# Side-chain swaps in an antibody Fv against a Chloroflexota aspartyl protease

The target is an aspartyl protease from Chloroflexota, possibly a single domain of it: MGVTYARGSITGKSGSRPYEFLVDTGATWLSIPPADIGVLELEALGRNAPITTPNGVFYLPLYRADGVLEGVPFSTYLVEAYIPIVGYRLLQDLGFVVDVLEERIALRTEWLGNLP

The starting Fv, with its heavy chain (HC) and light chain (LC) each numbered sequentially: VH: EVQLQESGPSLVKPSQTLSLTCSVTGDTETIIDYSWIRKFPGNKLEYMGYIDSDGDTGYHPSLKSRISITRDTSKNQYYLQLNSVTTEDTATYYCARGLMDYWGQGTSVTVSS VL: DIVLTQSPATLSVTPGDSVSLSCRASQSVDKSLHWYQQKSHESPRLLIKYASTLASGIPSRFSGSGSGTDFTLSINSVETEDFGMYFCQQNYNDHQTFGGGTKLEIK

Modelled complex:
Amino acid sequence: MGVTYARGSITGKSGSRPYEFLVDTGATWLSIPPADIGVLELEALGRNAPITTPNGVFYLPLYRADGVLEGVPFSTYLVEAYIPIVGYRLLQDLGFVVDVLEERIALRTEWLGNLP
Amino acid sequence: EVQLQESGPSLVKPSQTLSLTCSVTGDTETIIDYSWIRKFPGNKLEYMGYIDSDGDTGYHPSLKSRISITRDTSKNQYYLQLNSVTTEDTATYYCARGLMDYWGQGTSVTVSS
Amino acid sequence: DIVLTQSPATLSVTPGDSVSLSCRASQSVDKSLHWYQQKSHESPRLLIKYASTLASGIPSRFSGSGSGTDFTLSINSVETEDFGMYFCQQNYNDHQTFGGGTKLEIK
Repeated sequence: MGVTYARGSITGKSGSRPYEFLVDTGATWLSIPPADIGVLELEALGRNAPITTPNGVFYLPLYRADGVLEGVPFSTYLVEAYIPIVGYRLLQDLGFVVDVLEERIALRTEWLGNLP
Repeated sequence: EVQLQESGPSLVKPSQTLSLTCSVTGDTETIIDYSWIRKFPGNKLEYMGYIDSDGDTGYHPSLKSRISITRDTSKNQYYLQLNSVTTEDTATYYCARGLMDYWGQGTSVTVSS
Repeated sequence: DIVLTQSPATLSVTPGDSVSLSCRASQSVDKSLHWYQQKSHESPRLLIKYASTLASGIPSRFSGSGSGTDFTLSINSVETEDFGMYFCQQNYNDHQTFGGGTKLEIK
């Protein structure tokens, strides 16, 4: 039994990078490392997002991100994080469910279609 | 070119709801915020709140009990409602896009008996 | 709320002068500090974003500097179209605020 990861990519003005995102439904935002935001030249969108931690709330810039998550294209908001994370907002927007037993995400429609 | 235009009543009575519309043309961005700002007599600016591309909102705490920002994506319009207005809500109201790099022309609203 | 204090309140200059406008934040806003110009009967116009980045279409005589709590807008060789109000604004947190403004007027 382990954590769930999801494959995807982020596309900016300077190209695309593949990622293995930690699936974290306790996180709000899609995230990648700050150095990658610079390399991809993602555009900041004009406000910061609150980031709640055990030590309080701080604020990080929101960026526009285009990409693919498990074959599904998206455009969404992104913040920096130490590791790549996919939060609940993008999962909900795209209609994914988290299959903790199989350690993967699946589209809700496909997941429901495979139930016994 | 992105253009924004505010519209609505110029006079509202105390205790009524102020309703304003921001009409947007020429915006091709699918992930962008829209904001409402007001300018009081005496040149004081107040950020009122935003609505994001998913329809999620954030409001200034002093307004949170009275404010509602909504949208109609099919019309590319953004709406401000401010309930229970008083004379202290008299201001010029602006909508703005993104990092407030595009502003509407503003609409003057007077709250008076 | 993060209070932004702008100084001076009014600055009277002759075209061709170089000027600096100050914005001081009551707590750190890192680089999340932006500058706007508003001329009479016009909407605000973004000049500088993130303390020092010139906005699209803004003349290079405008520049910005600072981080944390102390910020400066500089205008090198003021032109007649530069007279009006100048505001700083922070978007560091959810309670975005504006400064009280500096009026740049002709001497």

Nothing here is measured: all structures and all effects on binding are a model's predictions.

## Step 1: HC D56→E

HC D56, in CDR-H2, forms a salt bridge with R89 on a target helix. Lengthening it to glutamate leaves predicted binding essentially unchanged, so the starting design remains the parent, the best design so far and the base for each swap. E56 only grazes R89. Since the bridge goes at little cost, it probably contributes little, perhaps because HC D52 and D54 also pair with that arginine.

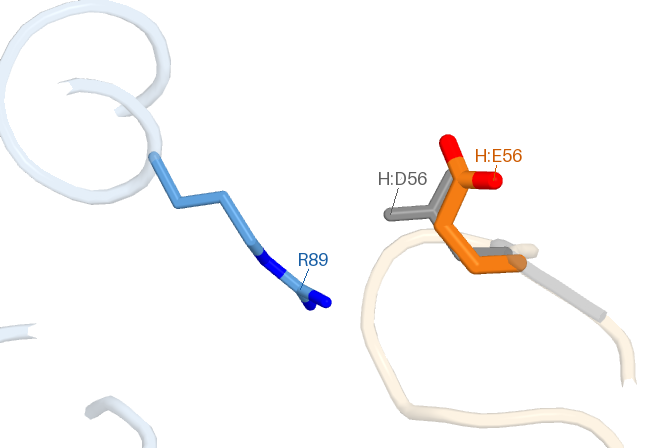
HC D56→E beside target R89, with the old side chain gray, the new one orange and target residues blue. These views use one predicted model apiece and draw its polar contacts as dashes; the description keeps to bonds found in a majority of the models.

## Step 2: HC S53→W

HC S53, also in CDR-H2, rests against target Y77 and hydrogen-bonds to it through both backbone and side chain. The tryptophan variant ranks about level with the parent and is not kept. W53 lies against target W29 and Y77 without the hydrogen bonds, so the added aromatic contact may roughly offset the polar contact it replaces.

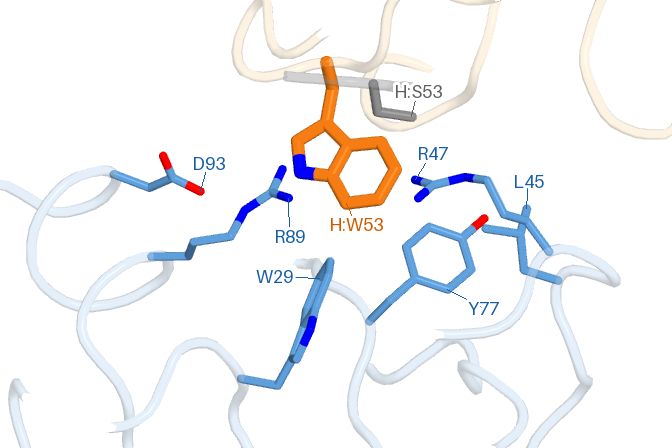
HC S53→W, with surrounding target residues including W29, R47 and Y77.

## Step 3: LC D94→T

LC D94, in CDR-L3, makes only glancing contact with target N48, P50 and Y59. By the model, a threonine here makes the Fv neither more nor less likely to bind, and the parent stands. T94 settles against P50, a reasonable partner for its methyl group, but this small contact at the edge of the site seems to matter little.

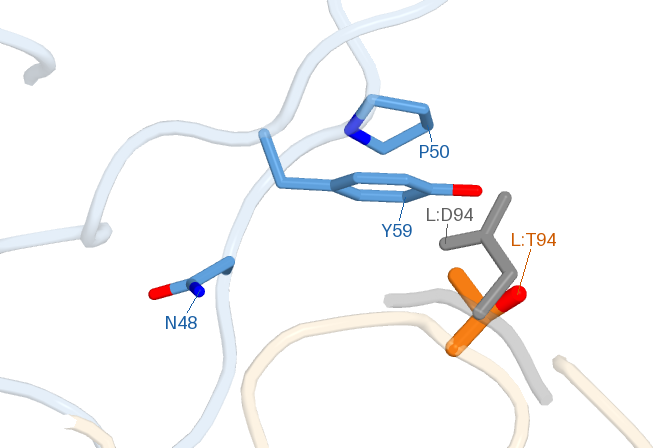
LC D94→T near target N48, P50 and Y59.

## Step 4: HC D54→K

HC D54, in CDR-H2, leans on target R89 and forms a salt bridge with it, but also sits close to the like charge of target D93. Reversing the charge is computed to be about neutral, and the aspartate stays. K54 still lies along R89 and hydrogen-bonds to target Q92. With opposite charges side by side on this helix, either sign probably meets both attraction and repulsion.

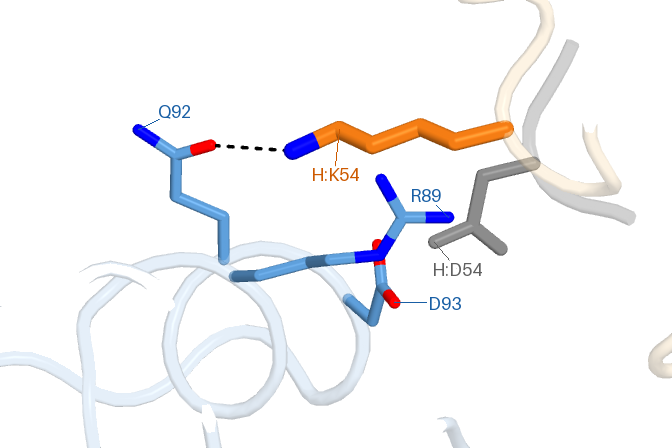
HC D54→K with target R89, Q92 and D93.

## Step 5: HC I32→V

HC I32, in CDR-H1, just brushes target L45 and Y77. Trimming it to valine makes no real difference to the score, so the parent is retained. V32 keeps only a faint contact with Y77, which suggests that the missing carbon does little for the interface.

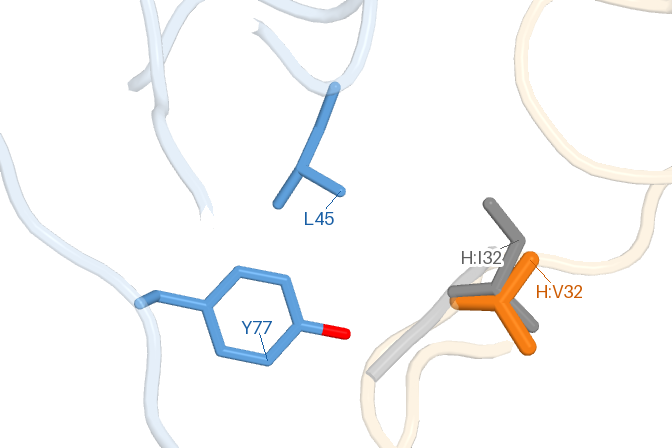
HC I32→V near target L45 and Y77.

## Step 6: HC L99→F

HC L99, in CDR-H3, sits against G46 in a target loop. With phenylalanine, predicted binding is improved, and this design becomes the parent. F99 covers target A44 as well as G46. Alanine and glycine leave the loop's backbone exposed, and a broad, flat ring probably covers that surface better than a branched leucine.

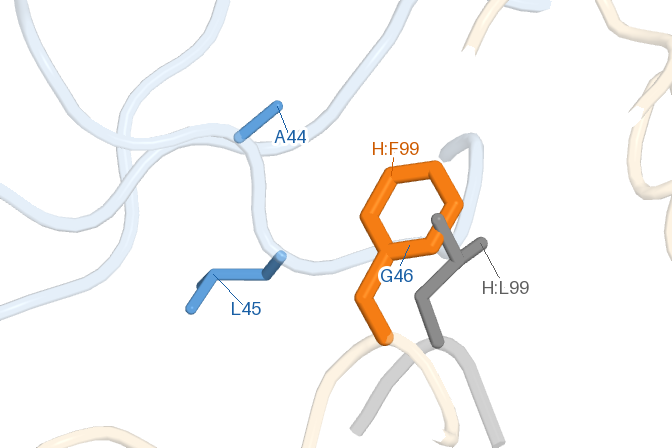
HC L99→F against target A44, L45 and G46.

## Step 7: HC D54→Y

HC D54 still pairs with target R89 while lying close to target D93. The tyrosine variant is superior by the score and is carried forward alongside HC F99. Y54 hydrogen-bonds to target T76 and nestles against Y77, R89 and D93, and HC D52 regains its starting salt bridge with target R47.

Tyrosine removes the repulsion from D93, but so does the lysine of step 4, without benefit. The likelier advantage is an uncharged ring that can lie against both charged residues while its hydroxyl reaches the neighboring strand.

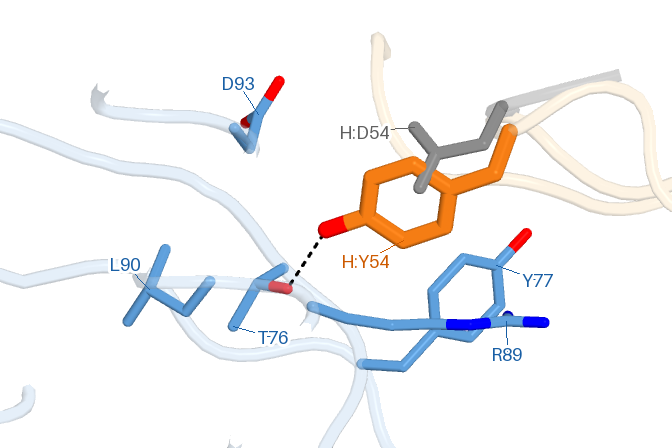
HC D54→Y among target T76, Y77, R89, L90 and D93.

## Step 8: HC F99→K

The ring of HC F99 lies across target A44 and G46. Lysine in its place ranks worse, and phenylalanine is kept. K99 forms a salt bridge with target E43 and touches L45, but gives up the ring's contacts, while HC E29 loses its packing against target R64. A surface salt bridge, competing with water, is apparently a poor trade for covering the loop.

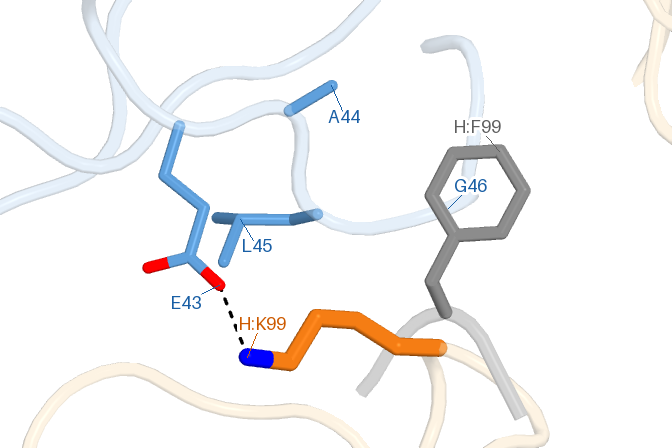
HC F99→K with target E43, A44, L45 and G46.

## Step 9: HC S53→I

HC S53 is the small polar residue that touches and hydrogen-bonds to target Y77. Isoleucine is computed to be strongly unfavorable, and the swap is dropped. I53 retains the packing and the backbone hydrogen bond but has no hydroxyl to offer. Elsewhere, LC Y92 picks up contact with target Y59.

The missing hydroxyl is unlikely to be the whole reason, since tryptophan lacks it too and is tolerated in step 2. That swap reaches target W29, however, and is made on a parent without the bulky HC Y54 next door.

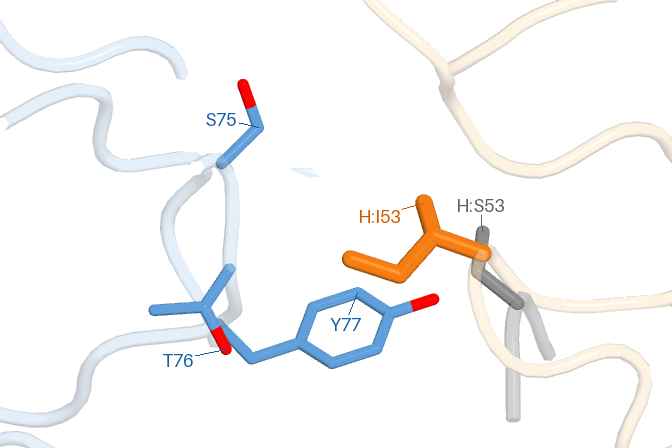
HC S53→I beside target S75, T76 and Y77.

## Step 10: HC S53→L

Leucine, which branches farther from the backbone than isoleucine, now replaces the same serine against target Y77. The model finds this design much less likely to bind, so S53 stays. L53 keeps the backbone hydrogen bond and touches target T76 and Y77. HC I31 loses its own contact with T76, and LC Y92 again gains one with target Y59.

Both aliphatic residues may crowd this strand without replacing serine's polar contact or supplying tryptophan's aromatic one. The contacts do not fully account for so large a drop.

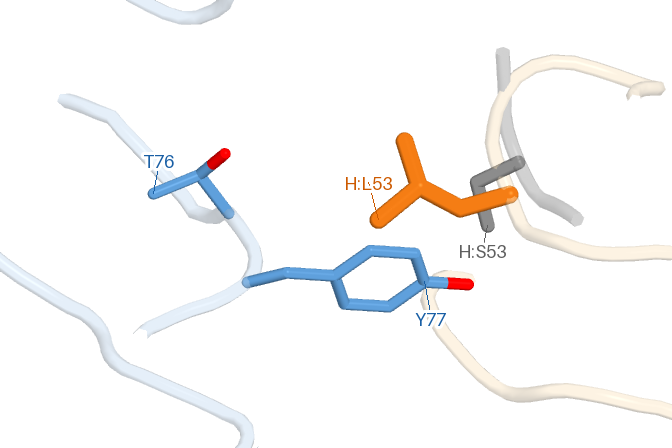
HC S53→L beside target T76 and Y77.

## Step 11: HC I32→F

HC I32 lies at the limit of contact with target L45 and Y77. Enlarging it to phenylalanine sharply reduces predicted binding, and the parent is unchanged. F32 reaches target E43 and L45, but HC E29 no longer packs against target R64, nor HC I31 against target S75. The ring probably makes room for itself by shifting CDR-H1, at the expense of its neighbors' contacts.

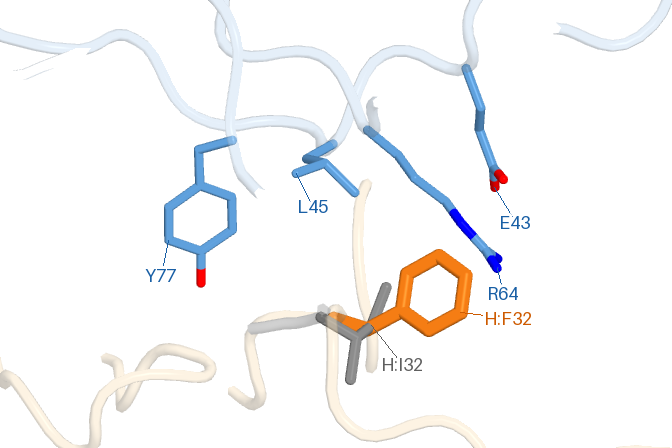
HC I32→F with target E43, L45, R64 and Y77.

## Step 12: HC G98→I

HC G98, in CDR-H3, comes only just within reach of target L45. The isoleucine variant is inferior by the score and is set aside. I98 does press against L45, an apparently suitable hydrophobic pairing, so the contacts do not explain the result. This short CDR may need glycine's backbone freedom, or lack room for a branched side chain.

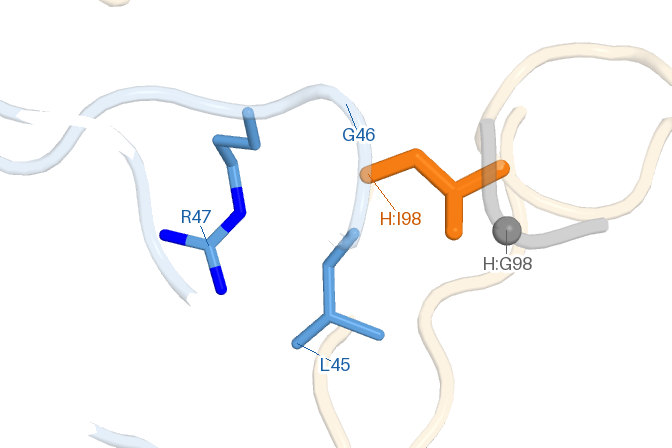
HC G98→I near target L45, G46 and R47.

## Step 13: HC F99→I

HC F99, spanning target A44 and G46, is exchanged for a smaller hydrophobic residue. Isoleucine ranks below the parent, which keeps its phenylalanine. I99 touches G46 alone, as the original leucine does. Leucine, lysine and isoleucine all miss A44 and all trail phenylalanine, which points to the ring's shape and reach rather than hydrophobicity alone.

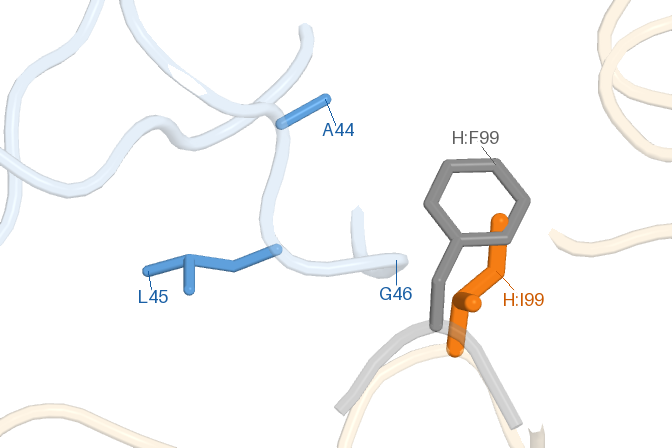
HC F99→I against target A44, L45 and G46.

## Step 14: HC I31→R

HC I31, in CDR-H1, is wedged against target R64, S75, T76 and Y77. Arginine here is computed to be unfavorable and is not adopted. R31 keeps those contacts and adds a hydrogen bond to the backbone of S75 and a salt bridge with target D93, while HC Y54 loses its contact with D93. The new bonds may not repay the cost of disturbing Y54 and confining a flexible, positive side chain beside target R64.

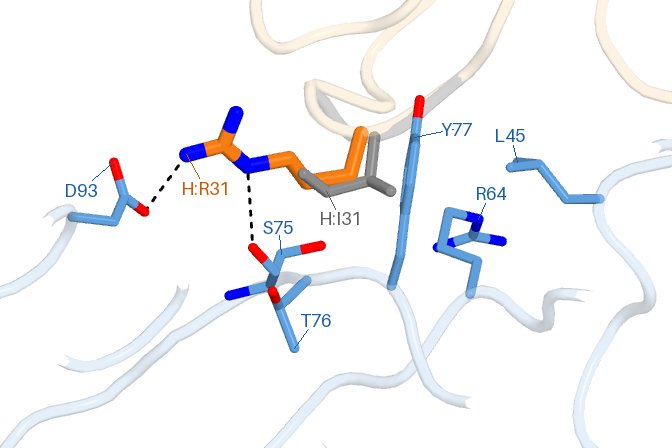
HC I31→R with target residues including R64, S75, T76, Y77 and D93.

## Step 15: HC I32→T

Threonine replaces HC I32 and its marginal contacts with target L45 and Y77. Predicted binding is about the same, so isoleucine remains. T32 makes a backbone hydrogen bond to Y77, with no evident gain. Isoleucine, valine and threonine are all compact and beta-branched, and their similar results suggest that size matters more than polarity here.

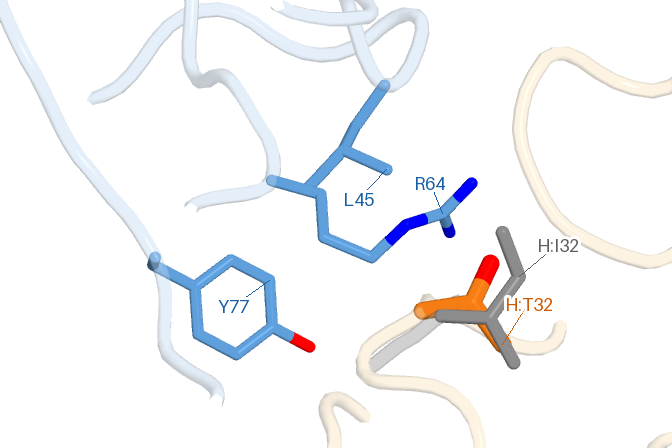
HC I32→T near target L45, R64 and Y77.

## Step 16: LC N91→R

LC N91, in CDR-L3, hydrogen-bonds to the backbone of target G46 and, through its own backbone, to target N48. With arginine the Fv is more likely to bind, by the model, and becomes the new parent. R91 lies against G46, with neither hydrogen bond and no salt bridge. Its long side chain may cover the exposed loop better, but the contacts offer no clear explanation for the gain.

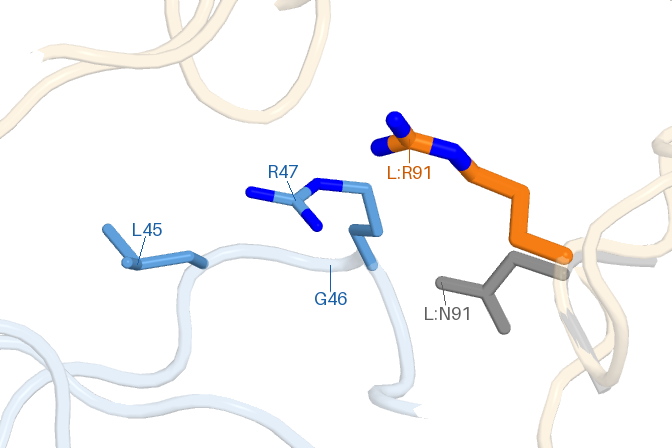
LC N91→R beside target L45, G46 and R47.

## The final design

The best design overall carries HC L99→F, HC D54→Y and LC N91→R: VH: EVQLQESGPSLVKPSQTLSLTCSVTGDTETIIDYSWIRKFPGNKLEYMGYIDSYGDTGYHPSLKSRISITRDTSKNQYYLQLNSVTTEDTATYYCARGFMDYWGQGTSVTVSS VL: DIVLTQSPATLSVTPGDSVSLSCRASQSVDKSLHWYQQKSHESPRLLIKYASTLASGIPSRFSGSGSGTDFTLSINSVETEDFGMYFCQQRYNDHQTFGGGTKLEIK

It ranks far better than the start, and its interface is predicted with confidence. In this model HC F99 extends across target A44, L45 and G46, and LC S32 hydrogen-bonds to target N48.

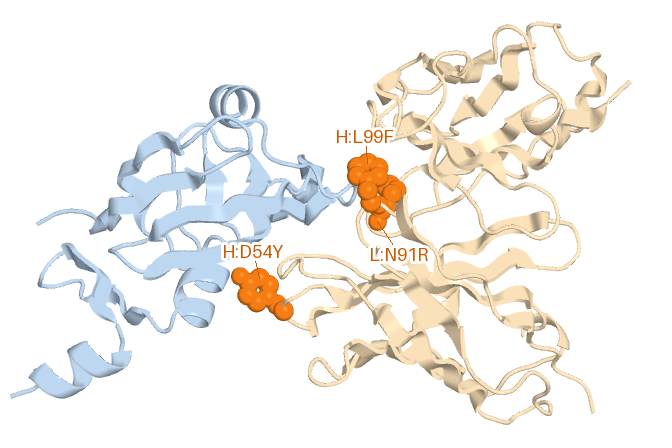
The final complex, with the target pale blue, the binder pale orange and the side chains that differ from the start as orange spheres.

## What this target wants from a binder

The predictions favor broad side chains over the target's A44–G46 loop: phenylalanine at HC 99 and, for less clear reasons, arginine at LC 91. Where target R89 and D93 adjoin T76 and Y77, they prefer tyrosine at HC 54 to either charge tried. Along the target's S75–Y77 strand, they favor keeping isoleucine at HC 31 and serine at HC 53.

Acidic residues meet the target's arginines, with HC E29 at R64, HC D33 at R47, and HC D52 at R47 and R89. LC Y92 and N93 rest on target Y59. None of these binder positions is varied, so their importance is inferred from the structures alone. HC 56 and LC 94 tolerate the modest changes tried.

The predictions argue against leucine or isoleucine at HC 53, at least beside Y54, and against added bulk at HC 32 or HC 98. They also discourage trading a well-fitted hydrophobic residue at HC 31 or HC 99 for a salt bridge. A new contact is best weighed against what it displaces.